# Mutating a nanobody against an Aeromonas DUF1566 protein

The surface this nanobody covered on its target, a DUF1566 domain-containing protein from Aeromonas sobria, centred on a helix. Beside the helix lay an N-terminal stretch bearing leucine and valine side chains, and after it came a loop of mostly small residues.

Target sequence: NAEAKLTVTYLSIGDFTPPVKGMGWNDADAYCKGLTPPGRLPTAFELQSLFINSTSATAIDQTNYEMCNTYGWPLYNKCGGGTNWYWTIQNTTTSQTTHYIVSMLSGSSKANLSSDSDPLNTTCIH

Starting nanobody: QVQLVESGGGLVQAGGSLRLSCAASGSLRNVLSVGWYRQAPGKQRELVAVIKGGGRLIYADSVEGRSTISSDNAKNTVYLQLSSLKPEDTAVYYCNAIIFDEERNLDLHYYWGQGTQVTVSS

Every structure and outcome here came from computation, and none was measured at the bench. A script chose the mutations, and each mutant was built on and compared with the best sequence so far, the working design. Residues are numbered sequentially along each chain, without an antibody numbering scheme.

## N105L and L106V

In the nanobody's third binding loop, CDR3, Asn105 had no lasting contact, while Leu106 rested against target Gln90 and Tyr100. Swapping in leucine and valine left predicted binding about level. Val106 kept only Tyr100, Leu105 grazed Gln90, and binder Tyr110 lost a hydrogen bond. The loop tip seemed tolerant, but neither mutation was kept.

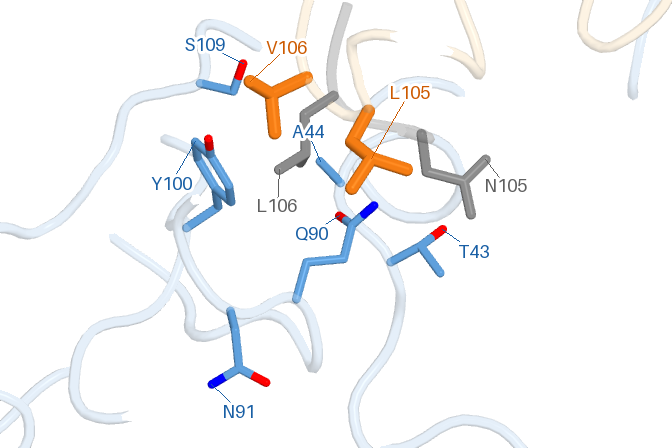
N105L and L106V near target Gln90 and Tyr100, with old side chains gray, new ones orange and target residues blue. Each close-up shows one of several predicted models, with close polar atoms joined by dashes; the description keeps to bonds found in a majority of the models.

## G26I and L28V

Both mutations fell in CDR1, where Gly26 brushed target Ala4 and Leu28 lay against target Lys5 and Leu6. The result was a large predicted loss. The mutant could not be placed reliably on the target. Two β-branched residues may have distorted the loop, though their effects were not separated.

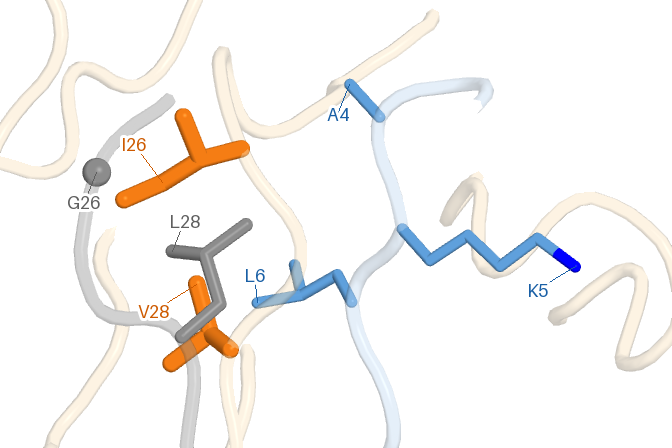
G26I and L28V beside target Ala4, Lys5 and Leu6.

## G53F

Phenylalanine replaced Gly53 of CDR2, whose backbone hydrogen-bonded to target Asn53. Predicted binding fell sharply. No convincing complex emerged, plausibly because an aromatic ring had too little room so near the helix.

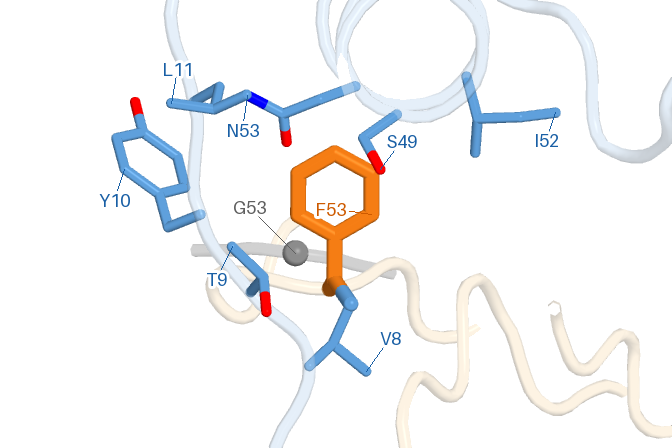
G53F with target Val8, Tyr10, Ser49 and Asn53.

## I58M and I98L

Ile58 in CDR2 touched target Thr58, and Ile98 in CDR3 touched target Ala59. Changing them to methionine and leucine brought a predicted loss. The binding arrangement became uncertain, so contacts could not explain it, although isoleucine's stiffer shape may have suited one or both sites.

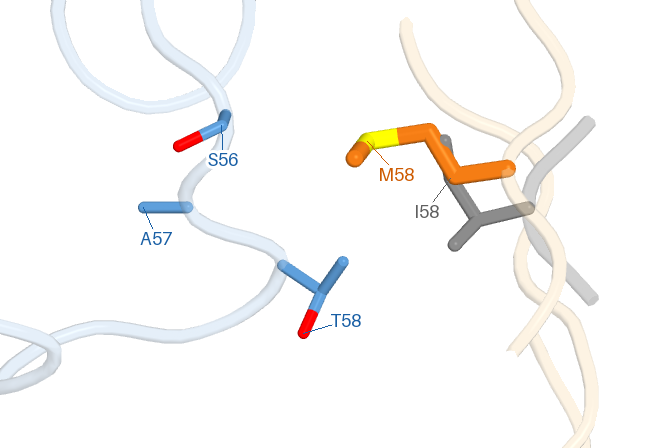
I58M next to target Ser56, Ala57 and Thr58.

## F100W

Phe100 of CDR3, which leaned on Phe45 and Gln48 of the target helix, became tryptophan. The prediction hardly moved, and phenylalanine stayed. Trp100 held Phe45 but not Gln48, and binder Tyr110 again lost its hydrogen bond. The larger ring apparently fitted without adding anything.

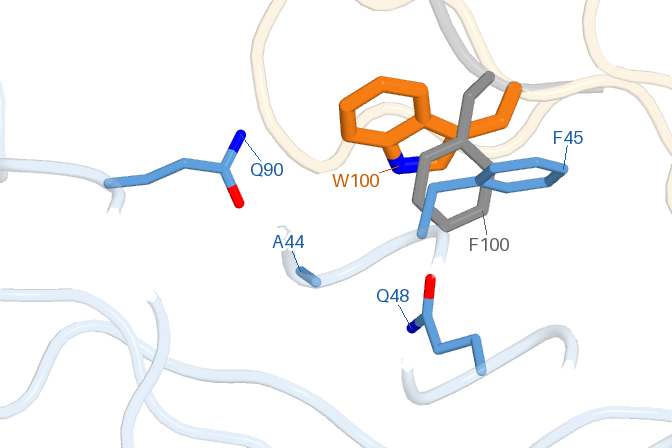
F100W beside target Ala44, Phe45 and Gln48.

## V31I

Val31 in CDR1 sat against target Leu6 and Val8, its backbone hydrogen-bonded to that of target Thr9. Isoleucine here produced a predicted gain, and the mutant became the working design.

Ile31 kept those contacts, reached target Thr7 and added a hydrogen bond from its backbone to Thr9, although binder Val34 slipped off Leu6. The extra carbon probably filled space along the N-terminal stretch while preserving the β-branching that suits an extended backbone.

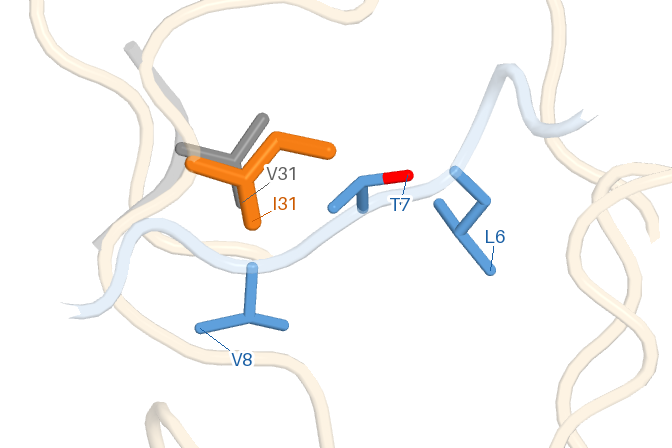
V31I alongside target Leu6, Thr7 and Val8.

## G53N and L108I

Binder Gly53, bonded through its backbone to target Asn53, became asparagine. Leu108 in CDR3, which touched target Gln48 and Ile60, became isoleucine. Predicted binding was essentially unchanged, and the working design stood.

The new asparagine hydrogen-bonded to target Ser49, Asn53 and the Val8 backbone, while Ile108 kept Ile60. However, binder Ile31 lost its packing with Thr7 and Val8 and its backbone pairing with Thr9. The new bonds may simply have offset the contacts given up.

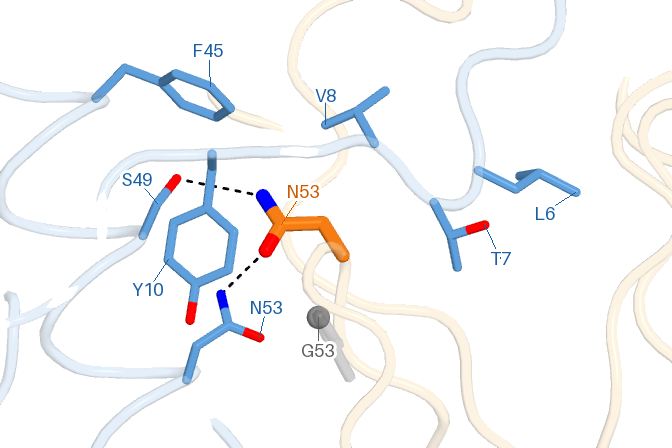
G53N among target Val8, Ser49 and Asn53.

## K52S and F100M

Lys52 of CDR2 lay against target Ile52 and hydrogen-bonded to the target backbone at Ile52, Thr55 and Ala57. It became serine, while binder Phe100, resting on target Phe45, became methionine. A large predicted loss followed, with no dependable model of the complex. Serine was probably too short to replace lysine's bonds, but losing the aromatic ring could also have mattered.

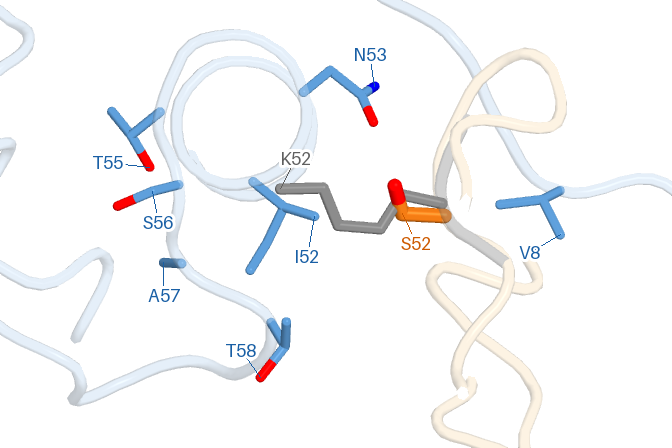
K52S laid onto the earlier design's pose, near target Ile52, Thr55 and Ala57.

## K52D

This time the same lysine, with its bonds to the target backbone, was mutated alone, to aspartate. The predicted loss was again large, and the nanobody's position was unresolved. Backbone carbonyls at the end of a helix generally welcome a positive charge, so a short, negative side chain was likely a poor match.

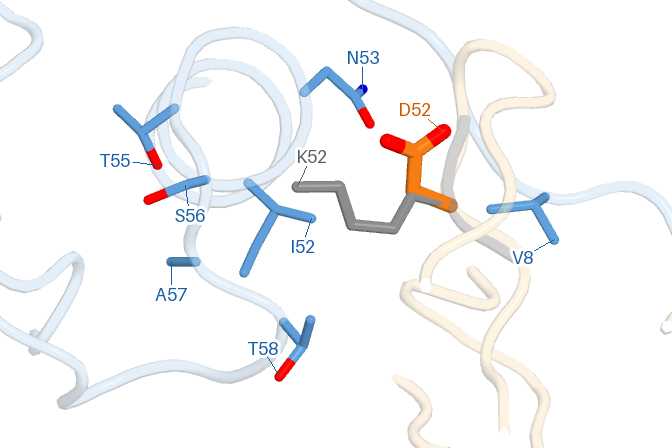
K52D overlaid on the earlier design's pose, with target Ile52, Thr55 and Ala57.

## N105D and L108V

In CDR3, aspartate replaced Asn105, which had no regular partner, and valine replaced Leu108, which met target Gln48 and Ile60. Together they gave a predicted gain, and both joined V31I in the working design.

Asp105 only skimmed target Tyr100, and Val108 kept Ile60. Binder Phe100 now reached target Ala44 and Gln48, while Ile31 gave up its added bond to Thr9. The smaller valine may have let Phe100 settle against the helix, but neither mutation was tested alone.

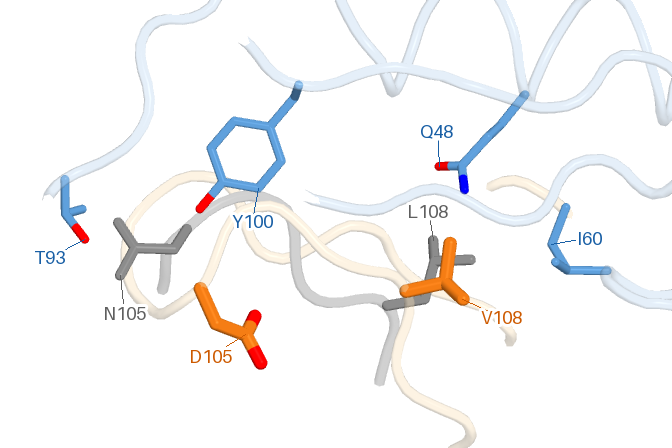
N105D and L108V with target Gln48, Ile60 and Tyr100.

## K52S and D107N

Serine again replaced the backbone-binding Lys52, now alongside asparagine in place of CDR3's Asp107, which hydrogen-bonded to target Ser109. This mutant suffered a large predicted loss.

Ser52 bonded to target Asn53 instead of lysine's partners, Asn107 made no lasting contact, and binder Ile31 lost much of its hold on the N-terminal stretch. Given K52D, the missing lysine was the likelier cause.

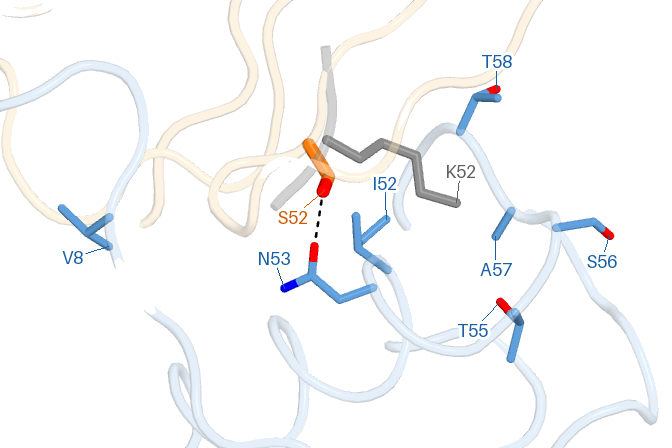
K52S near target Ile52, Asn53, Thr55 and Ala57.

## I31M and Y110D

Binder Ile31, nestled against target Leu6, Thr7 and Val8, became methionine. Tyr110 of CDR3, which touched target Ala59 and hydrogen-bonded to the Ile60 backbone, became aspartate. Predicted binding dropped steeply, leaving no trustworthy structure to inspect. Either losing the branched shape at 31 or trading a ring for a charge at 110 could have been responsible.

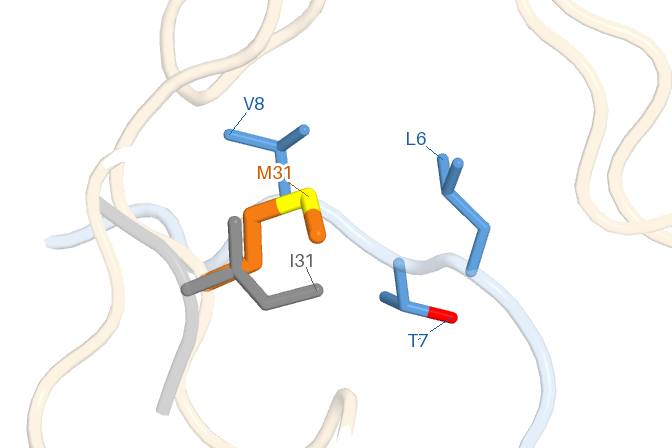
I31M beside target Leu6, Thr7 and Val8.

## S33A and V34L

In CDR1, Ser33 made glancing contact with target Val8 and Thr58, and Val34 touched target Leu6. Alanine and leucine at these positions yielded a predicted gain and were carried forward.

Ala33 remained as marginal as serine, whereas Leu34 spanned both Leu6 and Val8. Its longer hydrophobic side chain offered a plausible explanation, though alanine may have contributed. The gain came despite lost framework contacts with target Lys5 and Thr58.

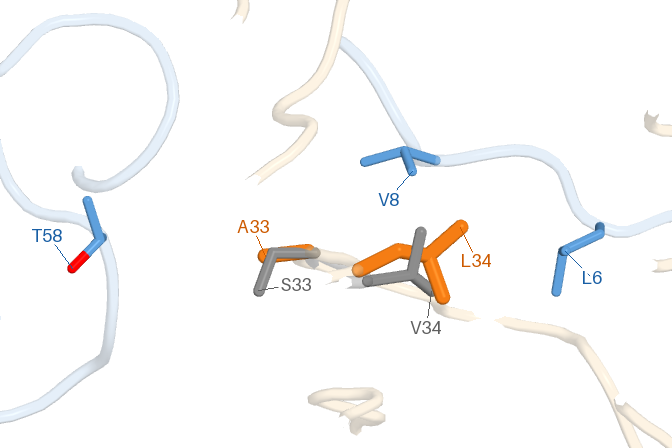
S33A and V34L with target Leu6, Val8 and Thr58.

## K52L

Leucine took the place of binder Lys52, which both lay against target Ile52 and bonded to the nearby backbone. The outcome was a large predicted loss. Leu52 still touched Ile52, but the hydrogen bonds were gone, suggesting that lysine's value lay mainly in its charged tip.

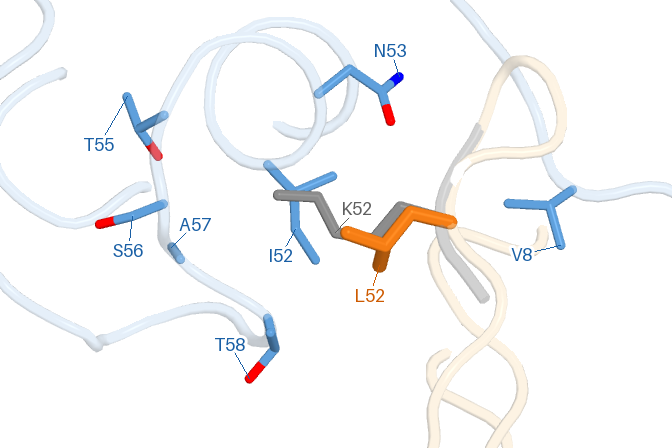
K52L facing target Ile52, Thr55 and Ala57.

## G53V and Y110S

Binder Gly53, the partner of target Asn53, became valine, and Tyr110, in contact with target Ala59 and Ile60, became serine. The pair caused a large predicted loss.

Val53 met target Ser49, Ser110 had no steady partner, and binder Ile31 lost Thr7, Val8 and its backbone pairing with Thr9. The G53N mutant showed the same shift at Ile31, hinting that a side chain at 53 pried CDR1 away. Removing the tyrosine may have added to the cost.

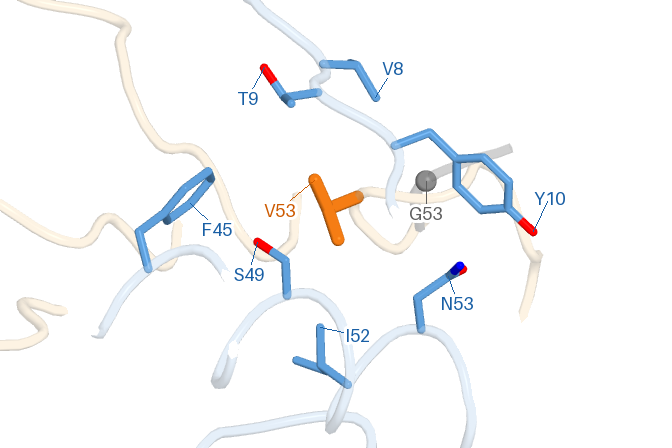
G53V among target Val8, Thr9, Ser49 and Asn53.

## The final design

The best design carried V31I, S33A, V34L, N105D and L108V. It showed a large predicted gain over the start and a confidently modelled interface.

Final nanobody: QVQLVESGGGLVQAGGSLRLSCAASGSLRNILALGWYRQAPGKQRELVAVIKGGGRLIYADSVEGRSTISSDNAKNTVYLQLSSLKPEDTAVYYCNAIIFDEERDLDVHYYWGQGTQVTVSS

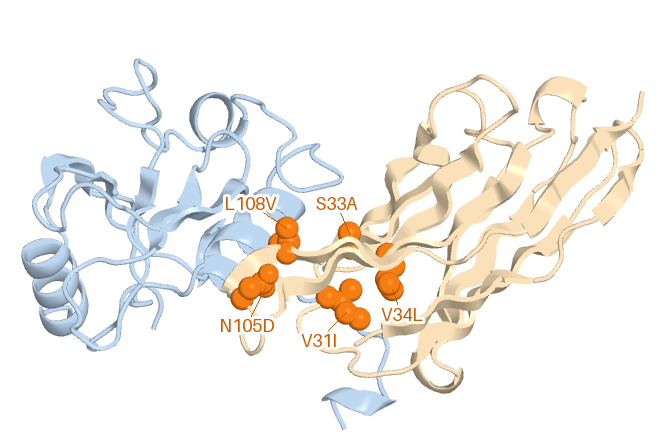
The final complex, with the target pale blue, the nanobody pale orange and side chains that differ from the start as orange spheres.

## What this target wants from a binder

The predictions favored hydrophobic CDR1 side chains against target Leu6 to Val8: isoleucine at 31, its backbone paired with Thr9, and leucine at 34, which arrived with alanine at 33. Binder Leu32, never mutated, covered the helix alongside an aromatic residue at 100, where tryptophan did no better than phenylalanine. Binder Val108, introduced with Asp105, met target Ile60, and Tyr110 engaged the same loop.

The clearest preference was for lysine at binder position 52, whose long, positive side chain reached the backbone at the helix's end. Every mutant lacking it showed a large predicted loss. Glycine was the safest neighbour at 53, with asparagine tolerated in one pairing.

The predictions argued against hydrophobic bulk at 53. Less certainly, because these mutations came in pairs, they also disfavored small polar residues at 110, β-branched residues at 26 and 28, and replacing the isoleucines at 31, 58 and 98.